Editing a minibinder against an Aeropyrum pernix enzyme

The surface this binder covers is mostly the exposed side of a helix, where valines and leucines sit among charged side chains, together with a neighboring strand and loop. It belongs to the probable cyclic pyranopterin monophosphate synthase of Aeropyrum pernix. The binder is a helical miniprotein of 88 residues.

Target sequence: MSGAGMVDITAKEPVRREAVASGFISLKRETVKAIREGRVEKGDVISVASVAAVLAVKETPRLIPLTHPIPIEKVEPEVRVRDDGVEVRVRVATTAKTGVEMEALAGVTAALLTVWDMVKSLEKDETGNYPDTVITGVKVEVKRKG

Starting binder: QDLEELEEEIAEDEEGQDAGKVKKIVKELVKAVIVLKKNFPGDDLEDLDENNPELIEALQMYAETEGVKLSKKNIKKIIKYAVKLYNQ

Folding the sequences together gives this model.
């Protein structure tokens, strides 16, 4: 196992750790309507993005290599369809020597990218670009130790 | 075996839970695995199949957030069925 550049946590004690992250993807009105009506060709956006979030949380060291591998005990994704896009929140909890905010952020980011990938045919303009599609507001909402 | 038969088999095996709810989640998970396989390459990593422990746990965790507890055995059946459909 490579530990190059990781912060040294050998002296820390495992304690309860919790983090919540959130983010948003702006989408065209027609795309939001398609999501709500179950008309996205690739499948159900909410369930696929939710599973992708959980998987990304568990795979965080492969995505963000300076994070410590942590057995994750709880992941609660929440994918909400808004009038102008999709909001994602991910809660992560475990017992660990380090915080889990990077895991929560990885989950949010993966879910938002999954939404984008699932709806990209609806979001493209005539040039093949995405003038209306923006991921914004990716942030840590809360971080708890103990 | 078709999807309705799989849904019924798992709902009967997961006694003590709302059978309709279990069947709905089974259907959602089969479809989600198919979509994940189509869109996430696994060549440099473990394949997304019934032998992937991270996939098994991810599906279990998602089901629990939806109020459904599924055994690893039944999650593997779901993944195996989805892989079969993906490969046809």

All the structures and binding outcomes here come from computation, and none has been measured. Each mutant is built on the best design so far, called the template, and compared with it.

The first mutant carries L59M in the binder's third helix. The starting design has no reliable placement on the target, so what its Leu59 touches is unknown. Predicted binding is about the same, and the template stays. Methionine is another hydrophobic side chain of similar size, which may be why little changes, but this mutant cannot be placed either.

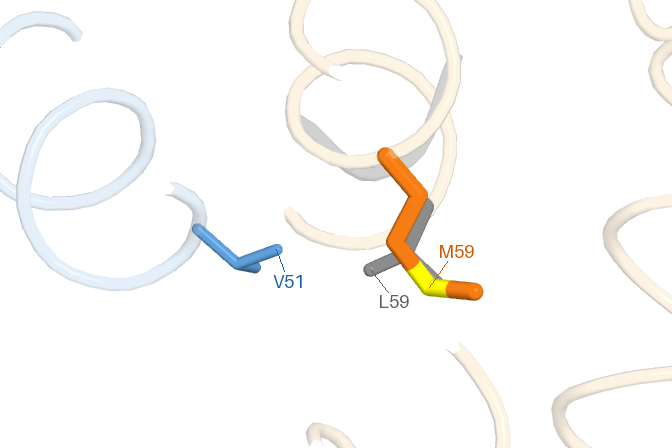
L59M is shown with target Val51, with the old side chain in gray, the new one in orange and the target residue in blue. Each close-up shows one of several predicted models, with close polar atoms joined by dashes; only those that persist from model to model count as bonds in the text.

Y62L replaces a tyrosine in the same helix, again with no known partners. This mutant is predicted to bind worse and is dropped. There are no dependable contacts to explain why, but because the edit stands alone, it suggests that the aromatic ring or its hydroxyl supplies something leucine cannot.

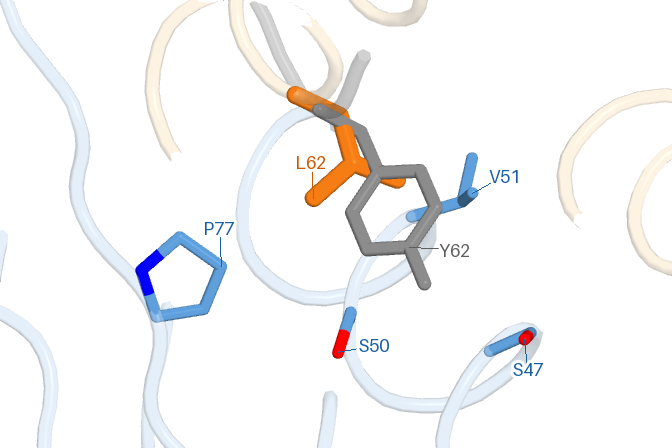
Y62L is shown with target Ser47, Ser50, Val51 and Pro77.

The next mutant combines V35D in the second helix, L45V in the following loop and M61I in the third helix. None of the old residues has established contacts. The binding prediction hardly moves, so the template is unchanged. The binder's position is still uncertain, and the edits could be individually harmless or could offset each other.

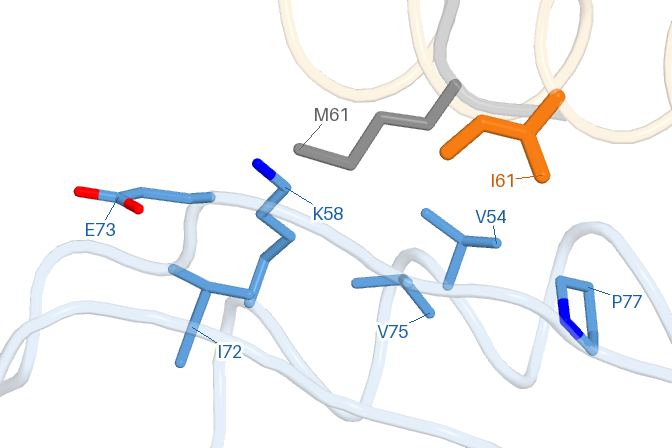
M61I is shown with target Val54, Lys58, Ile72, Glu73, Val75 and Pro77.

A32Y, L45I and E54Y fall in the same three segments, at residues whose partners are equally unknown. Together they are predicted to bind worse, and none is kept. The bulky tyrosines may be hard to accommodate, though without a trustworthy complex that is only a guess.

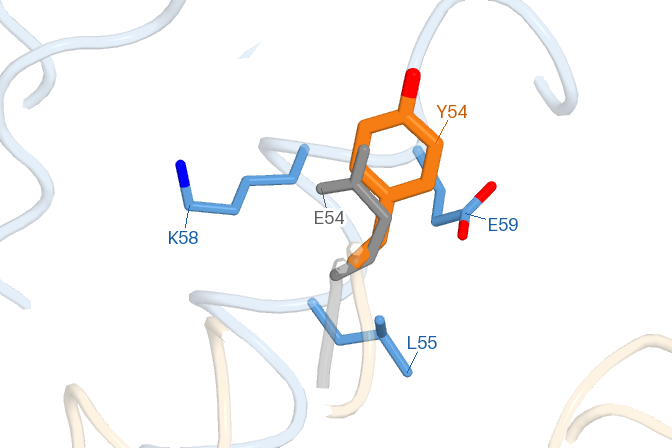
E54Y is shown with target Leu55, Lys58 and Glu59.

Another mutant joins L45K in the loop to Y62T and T65F in the third helix, still with no starting contacts to consult. Binding is predicted to be worse, and the starting design remains the template. No clear placement emerges. Removing binder Tyr62 again accompanies a decline, although the other edits may contribute.

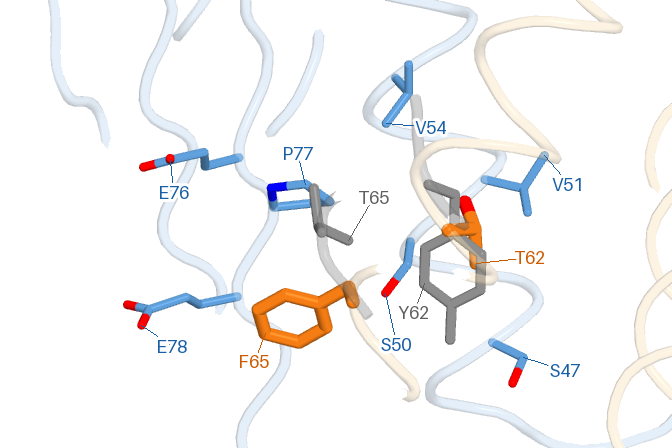
Y62T and T65F are shown with target Ser47, Ser50, Val51, Val54, Glu76, Pro77 and Glu78.

L29M and N39L both alter the second helix, where neither old residue has a known partner. The pair is predicted to bind slightly better and becomes the template. The binder now settles into a definite position, with its Leu39 against target Thr114 and Asp117, while its Met29 makes no lasting contact. Added packing at position 39 is a plausible reason, but the edits are not separated here.

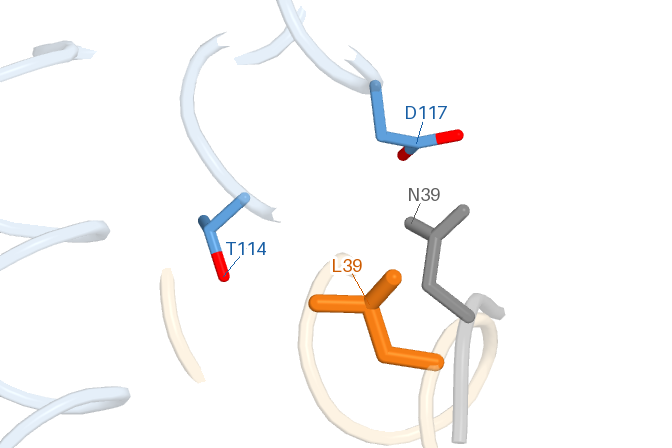
N39L is shown with target Thr114 and Asp117, with the old binder laid onto the new pose.

Next come L39E, L45F and P53K. Binder Leu39 rests on target Thr114 and Asp117, while Leu45 in the binder's loop and Pro53 in its third helix have no regular partners. This mutant is predicted to bind slightly better, and all three edits carry forward. Glu39 forms a salt bridge with target Lys42, though it also lies near the negative Asp117. Phe45 grazes target Arg62, and Lys53 stays free. Binder Met61 gains packing on target Val75, while binder Val35, Leu36 and Tyr62 give up some contacts. The new charge pairing may help, but no single edit can be credited.

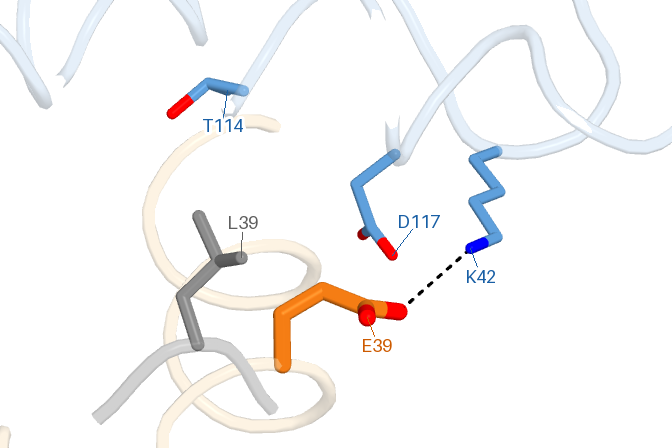
L39E is shown with target Lys42, Thr114 and Asp117.

The following mutant carries E39L, T65Y and L85E. In the template, Glu39 pairs with target Lys42, third-helix Thr65 lies against target Pro77, and fourth-helix Leu85 is outside the interface. Predicted binding is essentially level, so the edits are left behind. Leu39 returns to target Thr114 and Asp117, and Tyr65 meets target Glu76 and Pro77, hydrogen bonding to the proline's backbone. These and other new contacts may balance the lost salt bridge, which suggests that glutamate is not essential at position 39.

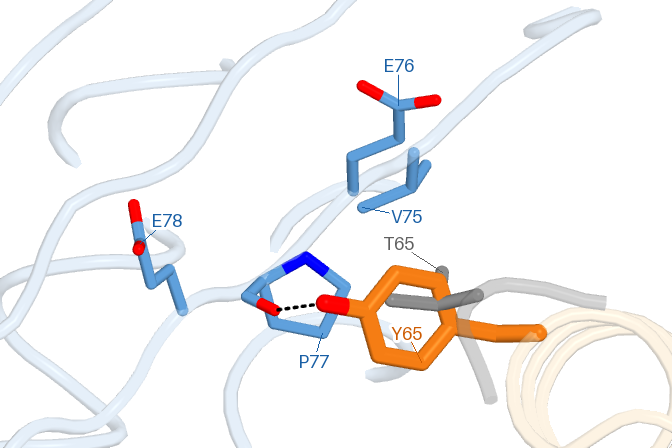
T65Y is shown with target Val75, Glu76, Pro77 and Glu78.

K31N changes a second-helix lysine that has no persistent contact with the target. The mutant is predicted to bind far better and takes over as the template. Asn31 hydrogen bonds to the backbone of Lys42 and Asp44 in the target's loop. Packing also spreads, with binder Ala32, Leu36 and Phe45 reaching target Val51, Ala52 and Leu63, respectively. This gain belongs to a single edit. A short amide can both donate and accept hydrogen bonds, so it probably suits exposed backbone better than a long, flexible lysine does. Removing a positive charge near target Lys42 may help too.

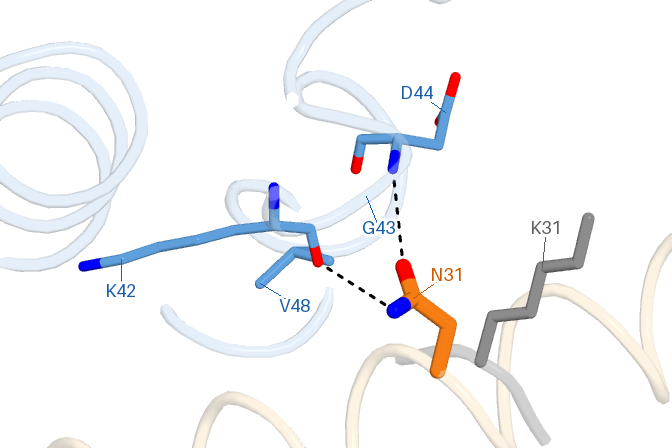
K31N is shown with target Lys42, Gly43, Asp44 and Val48.

E54D shortens a third-helix glutamate that lies against target Lys58 and Glu59 and forms a salt bridge with the lysine. The prediction is for much the same binding, and Glu54 stays. Asp54 touches the same residues but loses the bridge and brings its charge close to Glu59. Binder Phe45 also slips off target Arg62 and Leu63, while binder Glu46 and Thr65 gain packing. Either the lost contacts matter little or the new ones compensate.

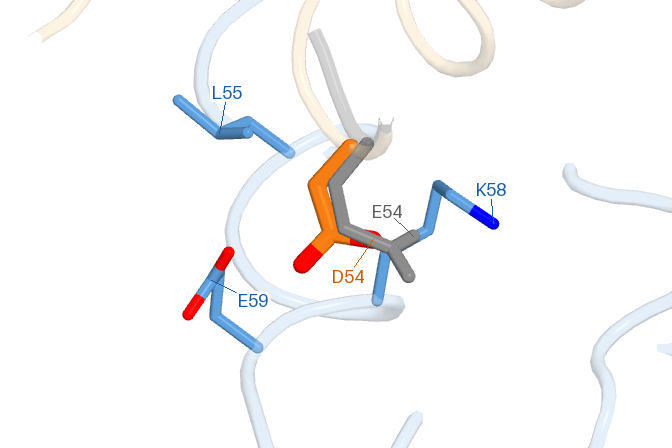
E54D is shown with target Leu55, Lys58 and Glu59.

A32I, E46L and L48Y all change interface residues. Second-helix Ala32 sits on target Val48 and Val51. In the binder's loop, Glu46 forms a salt bridge with target Arg62, and Leu48 leans on target Leu55. The combination is predicted to bind worse and is discarded. Ile32 keeps the valines and adds target Ser47, but Leu46 and Tyr48 only brush their partners, and Asn31 loses its bond to target Lys42. The missing salt bridge and looser loop packing are likely costs, and the larger residue at 32 may also nudge the helix.

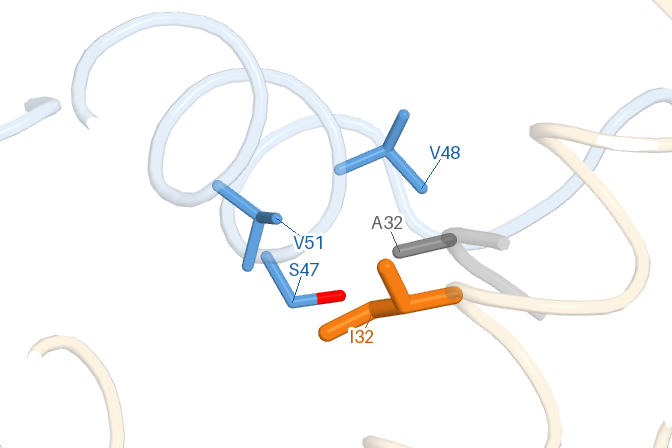
A32I is shown with target Ser47, Val48 and Val51.

M29L and I34V change second-helix residues that do not consistently reach the target. Predicted binding holds steady, and the template is retained. Leu29 skims target Val51, while Val34 remains out of contact, so these mild swaps probably have little to disturb. Asn31 loses its bond to target Lys42 here as well, which suggests that this loss alone need not be costly.

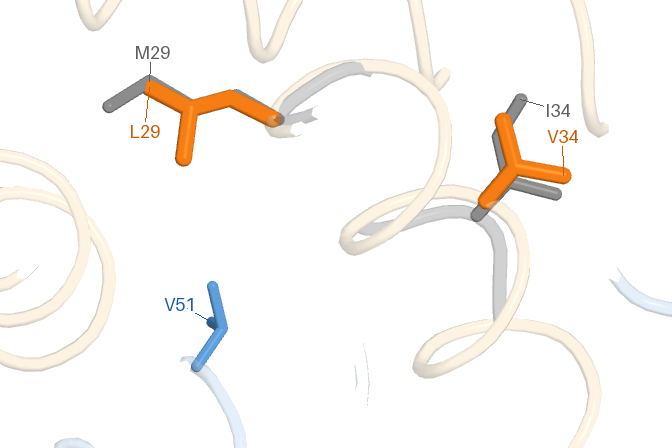
M29L and I34V are shown with target Val51.

F45L is then paired with Y81L. Phe45 in the binder's loop covers target Arg62 and Leu63, whereas fourth-helix Tyr81 has no stable contact. The result is predicted to bind worse, so both aromatic residues stay. Leu45 reaches Arg62 but not Leu63, and the bond from Asn31 to target Lys42 disappears again. The smaller side chain may fill this patch less well. However, E54D loses the Phe45 contacts without a predicted penalty, so a role for Tyr81 in the binder's own fold is also possible.

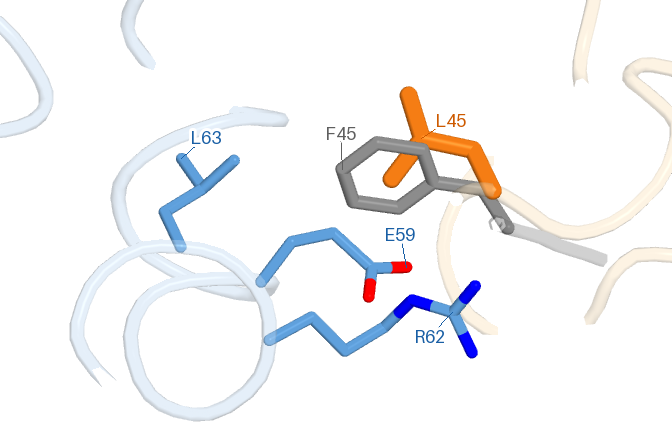
F45L is shown with target Glu59, Arg62 and Leu63.

Another mutant brings together E28K, E54D and T65S. Second-helix Glu28 touches target Ser47 and sits near the like-charged Asp44, Glu54 pairs with target Lys58, and Thr65 rests on target Glu76. It is predicted to bind worse and is set aside. Lys28 contacts Asp44 without forming a salt bridge, Asp54 keeps the bridge to Lys58 but approaches target Glu59, and Ser65 loses touch with the target. Binder Ala32, Leu36 and Met61 also lose some hydrophobic contacts, though others appear. Since E54D alone changes little, the cause probably lies in the other edits or in the combination.

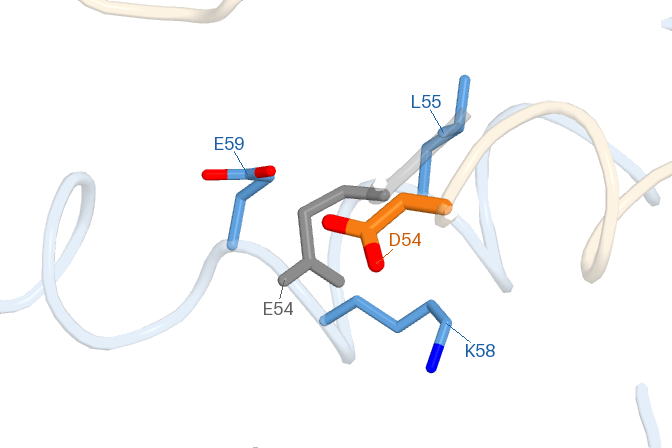
The E54D edit of this mutant is shown with target Leu55, Lys58 and Glu59.

The best design overall is the template established by K31N. It differs from the start by L29M, K31N, N39E, L45F and P53K and is predicted to bind far better, with moderate confidence in the modelled interface.

Final binder: QDLEELEEEIAEDEEGQDAGKVKKIVKEMVNAVIVLKKEFPGDDFEDLDENNKELIEALQMYAETEGVKLSKKNIKKIIKYAVKLYNQ

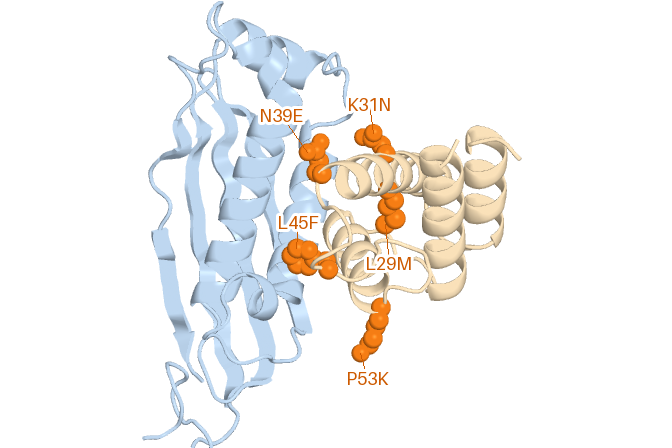
The whole final complex is shown with the target in pale blue, the binder in pale orange and the side chains that differ from the start as orange spheres.

For this target, the predictions most clearly favor asparagine at binder position 31, where a short, neutral, polar side chain can bond to the backbone of the target's loop. They also favor tyrosine over leucine at position 62, which in the final model lies on target Ser47, Ser50 and Val51. The hydrophobic center is formed by binder Ala32, Val35, Leu36, Leu48, Ala58, Leu59 and Met61, covering target Val48, Val51, Ala52, Val54, Leu55 and Val75.

Around that center, the favored design sets Glu39, Glu46, Glu54 and Glu57 against target Lys42, Arg62 and Lys58, although positions 39 and 54 appear to tolerate alternatives. Binder Phe45 and Thr65 add packing at the edges. The predictions argue against removing Tyr62 and, less firmly because the edits come in groups, against enlarging Ala32, replacing Glu46 and Leu48 together, trading both Phe45 and Tyr81 for leucine, or combining lysine at 28 with serine at 65.